# Designing a minibinder against a Pedobacter TauD/TfdA-like protein

An isoleucine projects from a target helix, and side chains from two binder helices gather around it. The target is a TauD/TfdA-like domain-containing protein from Pedobacter, and the binder is a 72-residue minibinder. All structures and binding outcomes here are computed predictions, not measurements.

Target sequence: MHIIDLQNKELRHDYVASISTSVAENLHKDKFGCIVKNTSANPLDLFKSICNEVGSPITEQYFEVSSEEDYFHDVIAHLCLNSAYKDNKPAILCNVDNILAKLTEIDIDILSTPIFEFSSGKAAVLTKKDNEYQLRYNGETINTTTLLHIAKDVLKKLEDIINEIGEQYYLNEGDFLVLNNHRIIHSRTNFSNDNGRQFKSVRLYYK

Starting binder: RPSREERLARARRRRQEYYENYSSGSGSSGSGSPYYLNYEDIFYIVEEEEDLTPEELYEFLREWLRAFRARQ

Computed backbone of the complex, before any changes:
Amino acid sequence: MHIIDLQNKELRHDYVASISTSVAENLHKDKFGCIVKNTSANPLDLFKSICNEVGSPITEQYFEVSSEEDYFHDVIAHLCLNSAYKDNKPAILCNVDNILAKLTEIDIDILSTPIFEFSSGKAAVLTKKDNEYQLRYNGETINTTTLLHIAKDVLKKLEDIINEIGEQYYLNEGDFLVLNNHRIIHSRTNFSNDNGRQFKSVRLYYK
Amino acid sequence: RPSREERLARARRRRQEYYENYSSGSGSSGSGSPYYLNYEDIFYIVEEEEDLTPEELYEFLREWLRAFRARQ
Repeated sequence: MHIIDLQNKELRHDYVASISTSVAENLHKDKFGCIVKNTSANPLDLFKSICNEVGSPITEQYFEVSSEEDYFHDVIAHLCLNSAYKDNKPAILCNVDNILAKLTEIDIDILSTPIFEFSSGKAAVLTKKDNEYQLRYNGETINTTTLLHIAKDVLKKLEDIINEIGEQYYLNEGDFLVLNNHRIIHSRTNFSNDNGRQFKSVRLYYK
Repeated sequence: RPSREERLARARRRRQEYYENYSSGSGSSGSGSPYYLNYEDIFYIVEEEEDLTPEELYEFLREWLRAFRARQ
């Protein structure tokens, strides 16, 4: 993840615009996302400004499970409104390029087959667009009960890779992240409201 | 015992026979009606290949998936 440390400095309007541009650009660079740390007094205003620069439409909601969560949004953003008192769990983020480096050509061919049952219908886990792989994966929502053995084995391998190579990032109150949802894998439980933690989550399409 | 090449050749012949049965449509749209091959059918058929080792099975599946995508 690209880290933007604001050092608790008071932000002027022109500096906010510069940060917003940097976040938007980093969604397409090798890290495919940013973490913004050490915001001053108005992290929500900065978060909203950045999300409006990145995309549209913006869906503002508390994190809740819905039938629409399987939509393949371009960007996912999470603002930490309140951190856990004792057991602040890290966000676990995984770059698709690092996952692909551990997969065989056969694994990739299987994951690229539209046999995987998402809540929105059958689709591929991997798609190639403009010579670049995009990954659609949510281990909690893909229905695997009807998958054939070969496909189940490759999904298990994918899950094991994510658990092995996922990078940990700790978020404090006022910290937020903005991720390319096609290139970064994250667990929804990393951003659930539990143990006093609260997150504001926004899903975006590029404009 | 059949060689690796002979086992794969047998599997490729069954794939070809399966294509011929599916692409003909057989004209039997009634009971036991033929239908066009889809990706799930390929996985199901490949999992029933008892002559192949696990490595041979994955290679055969890869070959079939690539040929099927190219067929459009």

That isoleucine, I150, forms a nonpolar patch with target I106, I110, I115 and L148, bordered by acidic E105 and D109 and basic K122. Binder helices 2 and 3 cover it. Every change is to the binder, and every residue numbered above 100 is the target's. The baseline is the best design so far.

## Candidate 1: R62Y

R62, on helix 3, touches target E105 and I106 and forms salt bridges with E105 and D109. Is R62Y at least as good as the baseline?

Result: Yes, predicted binding roughly matches, though the change is not kept. The tyrosine's placement is uncertain, so contacts cannot explain the tie.

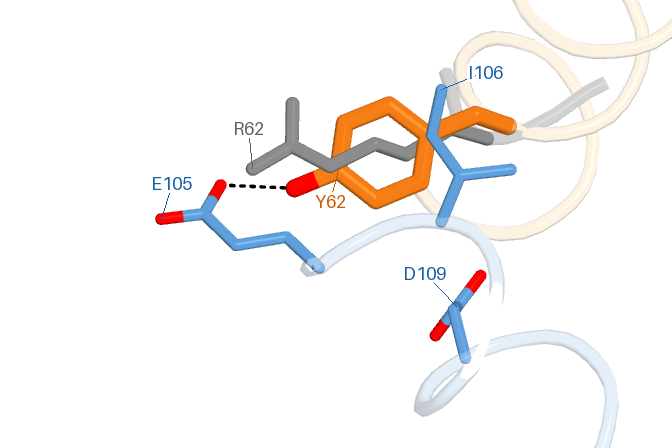
R62Y near target E105, I106 and D109, with the old side chain gray, the new one orange and target residues blue. The close-ups each come from a single predicted structure, whose polar contacts are dashed; the text follows the consensus of the predictions, so the two can differ.

## Candidate 2: Y39R, L57I, L65V

Y39, on helix 2, rests against target T113 and P114. On helix 3, L57 touches I150 and L65 touches I110. Do these changes leave binding better or worse?

Result: Worse, by prediction, and the baseline stays. No new side chain is placed reliably. Lost nonpolar packing is plausible, but no single change can be blamed.

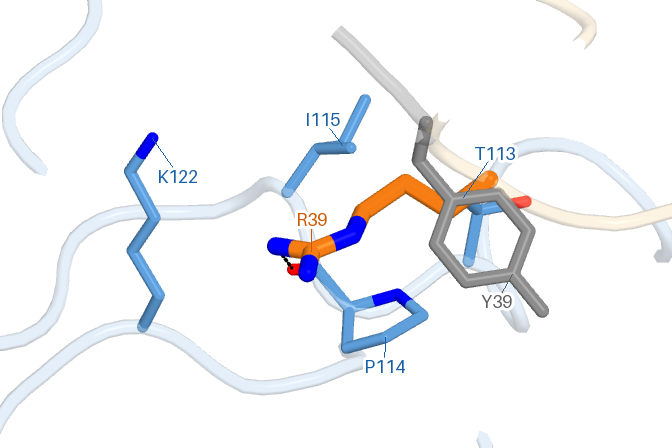
Y39R near target T113, P114, I115 and K122.

## Candidate 3: E40D, L57R, R62Y

E40, on helix 2, touches target I115 and pairs with K122. L57 meets I150, while R62 bridges to E105 and D109. Does this candidate hold on more tightly?

Result: Seemingly yes; predicted binding improves, and all three changes carry forward. D40 keeps the K122 salt bridge, R57 only grazes I150, and Y62 hydrogen-bonds to E105 while lying against E105, I106 and D109. Binder F43 loses contact with L148 and I150, and R66 loses its D109 bridge. Since R62Y alone ties, the gain probably needs at least one of its companions.

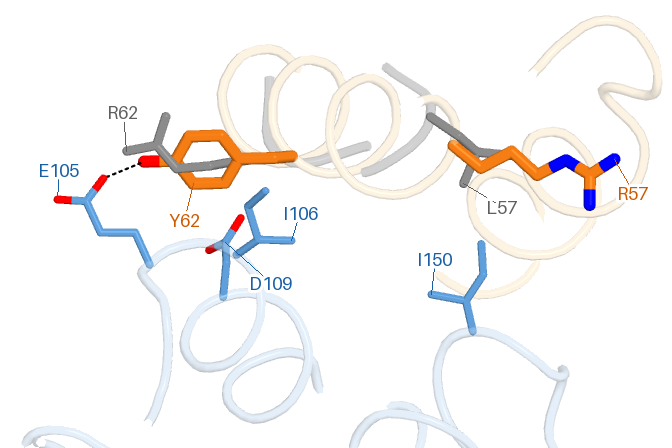
R62Y and L57R beside target E105, I106, D109 and I150.

## Candidate 4: E47W

E47, on helix 2, lies against target L148 and H149 and hydrogen-bonds to the backbone of H149 and I150. Will the target be bound less tightly after E47W?

Result: Yes, far less tightly in the prediction, and the change is dropped. Tryptophan has no clear placement. It probably cannot replace a carboxylate that accepts hydrogen bonds from backbone NH groups at a helix's start.

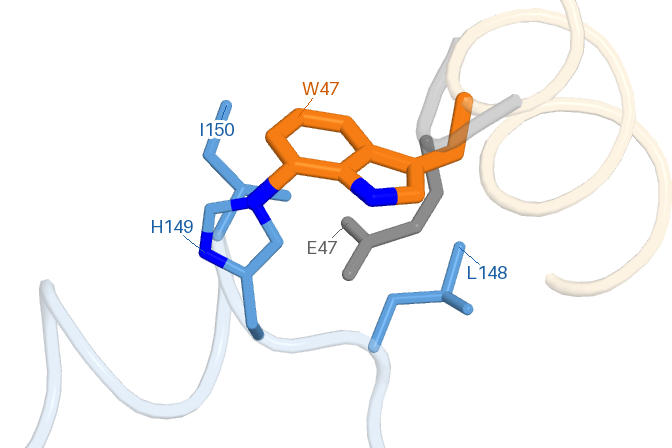
E47W beside target L148, H149 and I150.

## Candidate 5: R69E

R69, on helix 3, forms a salt bridge with target D109 and hydrogen-bonds to its backbone and to T113. Does R69E clear the bar set by the baseline?

Result: No, predicted binding falls far short. The glutamate's position is unresolved, but it cannot donate those hydrogen bonds and likely repels D109.

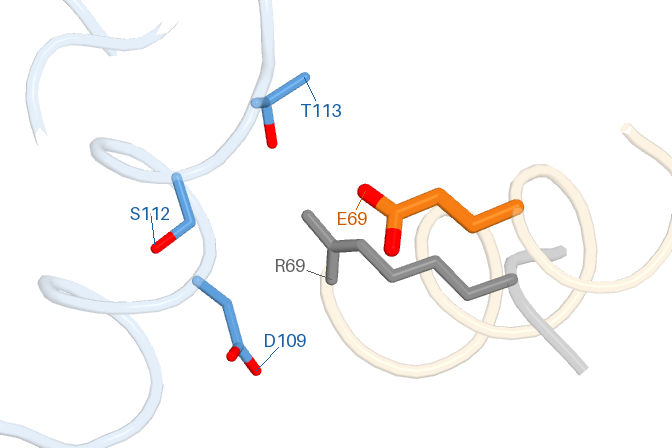
R69E near target D109, S112 and T113.

## Candidate 6: E47I, L65R

E47 holds the target backbone at H149 and I150, while L65 now rests against D109. Is binding better or worse with both replaced?

Result: Far worse, as computed, with neither replacement reliably located. Isoleucine's side chain cannot hydrogen-bond, and arginine may fit poorly despite the nearby acid, but their effects cannot be separated.

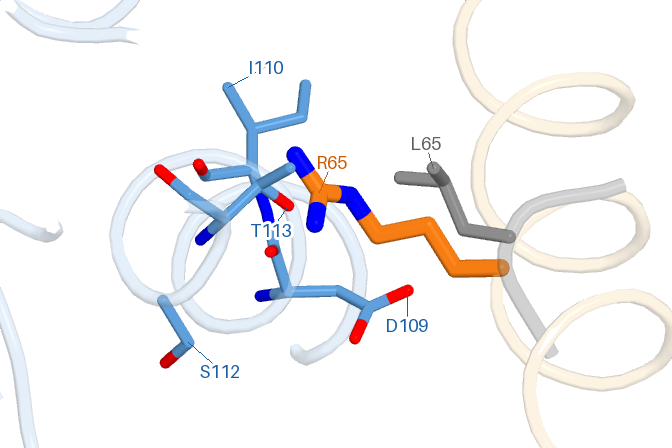
L65R, laid onto the earlier design's pose, with target D109, I110, S112 and T113.

## Candidate 7: E47Y

Here tyrosine replaces the glutamate that reaches the backbone of target H149 and I150. Does E47Y grip more tightly?

Result: Seemingly not; its predicted grip loosens greatly, and the baseline stands. The ring's position is uncertain. A hydroxyl on a bulky ring is probably a poor substitute for the charged carboxylate.

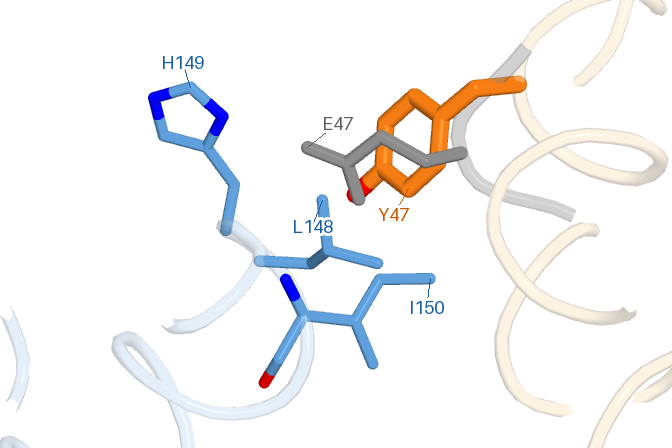
E47Y, laid onto the earlier design's pose, with target L148, H149 and I150.

## Candidate 8: L61I

L61, on helix 3, sits against target I110 and I150. Will the target be held less tightly after L61I?

Result: No, more tightly by prediction, and the change is kept. I61 touches the same pair, while binder Y58 leaves I150 and gains hydrogen bonds to T104 and D107. Branching nearer the backbone may adjust the packing enough to reposition that tyrosine.

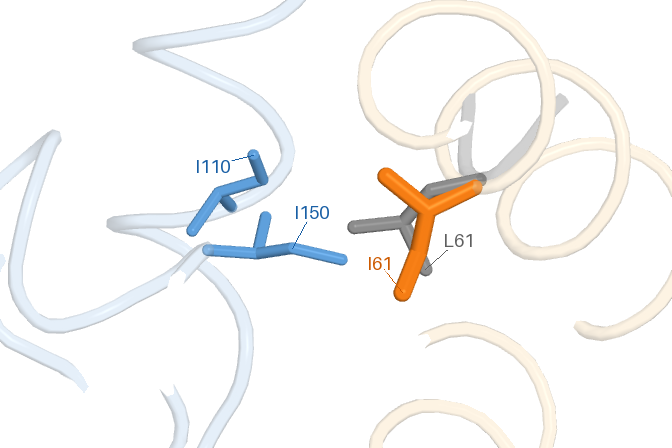
L61I beside target I110 and I150.

## Candidate 9: P34G, F60Y

Neither P34, in a loop, nor F60, on helix 3, touches the target consistently. Does this candidate at least match the baseline?

Result: Yes, it is predicted to surpass it, and both changes carry forward. Neither new residue makes lasting target contact, so contacts do not explain the gain.

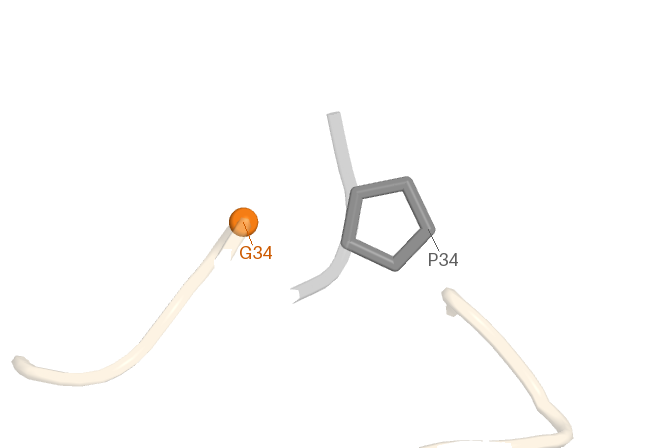
P34G, with no target residue close enough to draw.

## Candidate 10: I61V, L65K

On helix 3, I61 meets target I110 and I150, and L65 meets D109. Does this candidate bind the target better or worse than the baseline does?

Result: Far worse in the prediction, so both changes are dropped. The new side chains' placements are unclear. Valine may underfill the nonpolar patch, and lysine may pack less well than leucine; either could contribute.

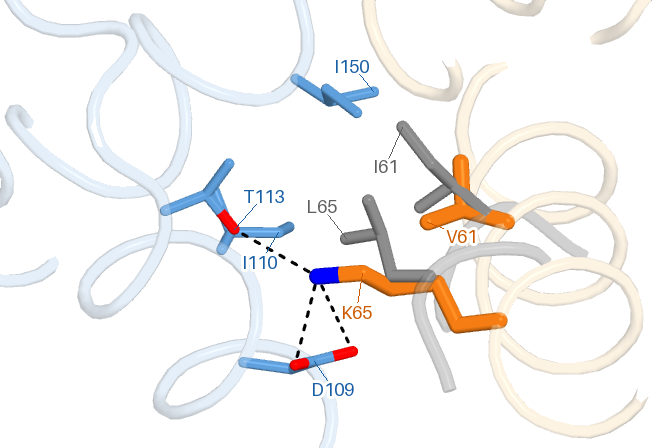
L65K and I61V near target D109, I110, T113 and I150.

## Candidate 11: L65I

L65, lying against target D109, is exchanged for its isomer. Does L65I hold the target more tightly?

Result: Seemingly not; the modelled hold weakens sharply, and leucine stays. Isoleucine has no dependable placement. With size and charge unchanged, shape or leucine's greater preference for helices probably matters.

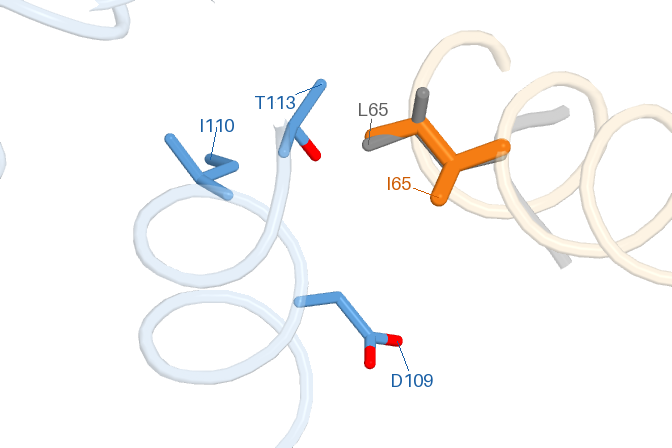
L65I near target D109, I110 and T113.

## Candidate 12: Y19F

Y19, on helix 1, has no persistent contact with the target. Will removing its hydroxyl loosen binding?

Result: No, predicted binding tightens, and Y19F joins the baseline. F19 also lacks regular target contact, and binder R69 loses its hydrogen bond to the D109 backbone. The contacts leave this improvement unexplained.

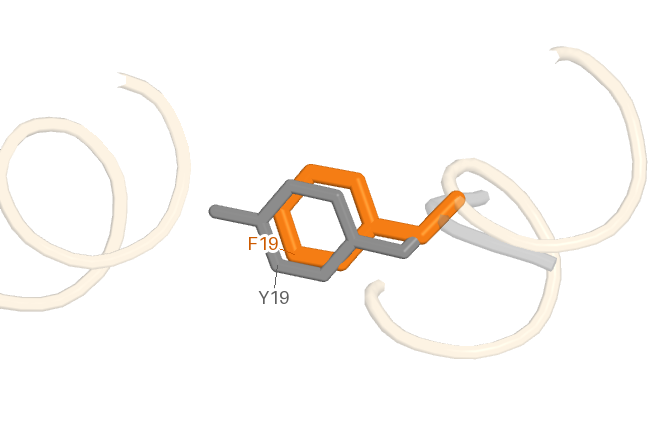
Y19F, with no target residue near enough to show.

## Candidate 13: F43L, E47G

On helix 2, F43 now touches target I110, T113, I115, I150 and A151. E47 touches L148 and hydrogen-bonds to the backbone and side chain of H149. Does this candidate measure up to the baseline?

Result: No, its computed binding falls far below. Neither new residue is located with confidence. Losing the carboxylate probably hurts, as in other changes at position 47, so the cost of F43L alone is unknown.

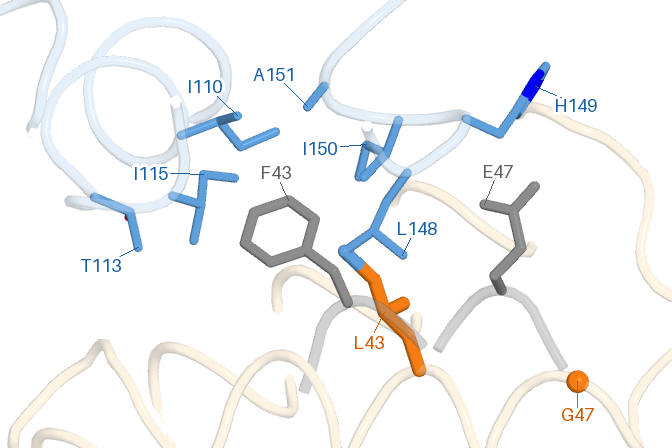
F43L and E47G with target I110, T113, I115, L148, H149, I150 and A151.

## Candidate 14: Y39M, F43L, Y58L

Y39 touches target T113 and P114, and F43 covers the nonpolar patch. Y58, on helix 3, touches I106 and I110 and hydrogen-bonds to T104 and D107. Is binding better or worse without these rings?

Result: Far worse, by prediction, and the new contacts are uncertain. Reduced packing and the missing Y58 hydroxyl are likely causes, though no change is isolated.

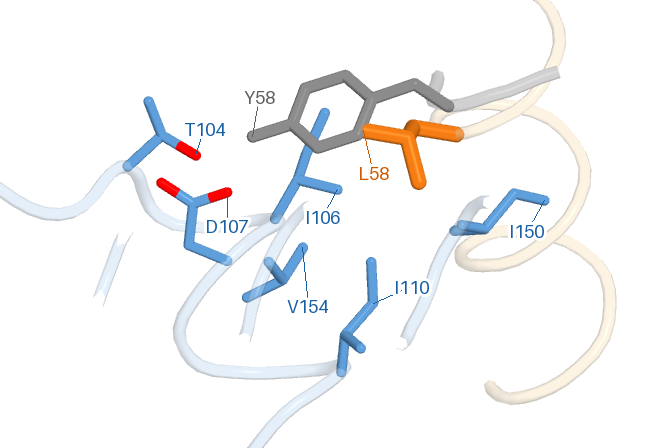
Y58L, laid onto the earlier design's pose, with target T104, I106, D107, I110, I150 and V154.

## Candidate 15: G32D, Y62L

G32, in a loop, makes no sustained target contact. Y62 hydrogen-bonds to target E105 and also touches I106 and D109. Does this candidate grip more tightly?

Result: Seemingly not; its predicted grip is far looser, and the baseline stays. Neither replacement has a reliable position. Losing the tyrosine's contacts may be responsible, but G32D could also contribute.

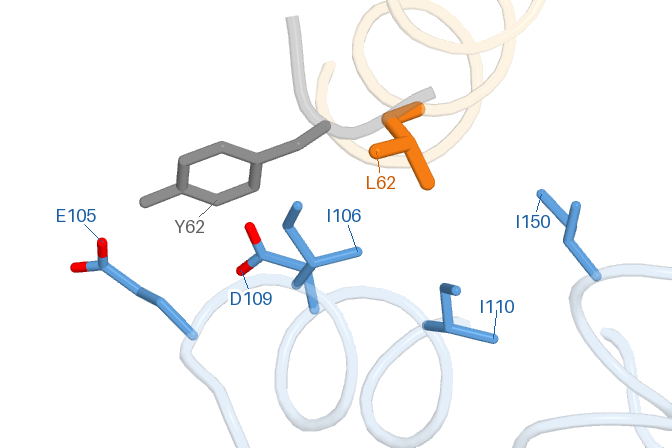
Y62L near target E105, I106, D109, I110 and I150.

## What this target wants

The best design carries Y19F, P34G, E40D, L57R, F60Y, L61I and R62Y. It is predicted to bind far better than the start, with a confidently modelled interface.

Final binder: RPSREERLARARRRRQEYFENYSSGSGSSGSGSGYYLNYDDIFYIVEEEEDLTPEERYEYIYEWLRAFRARQ

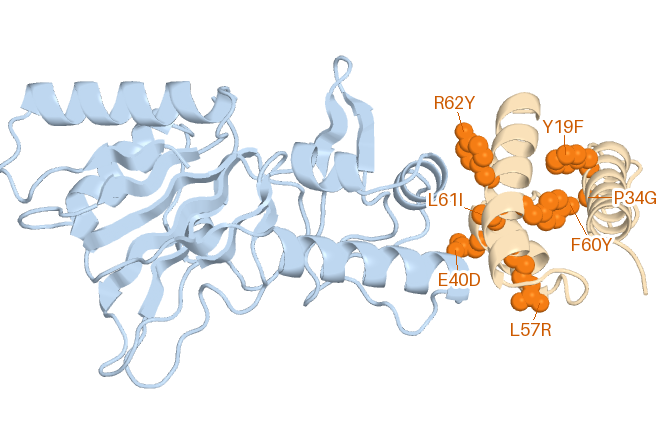
The final complex, with the target pale blue, the binder pale orange and side chains that differ from the start as orange spheres.

The clearest evidence comes from single changes. The predictions favor glutamate at binder position 47, facing the target helix that begins at H149, and arginine at 69, facing D109 and T113. They also distinguish isomers, preferring isoleucine at 61 but leucine at 65, even though L65 is not among the final target contacts.

The favored design places aromatic rings at 39, 43, 58 and 62 across the nonpolar patch and its rim, with Y58 and Y62 adding hydrogen bonds, and an acid at 40 opposite target K122. Support here is less direct, resting on contacts and combined changes. Positions without target contact, such as 19, can also improve predicted binding.

The predictions argue against replacing the carboxylate at 47, reversing the charge at 69, altering leucine 65, or stripping several interface rings at once.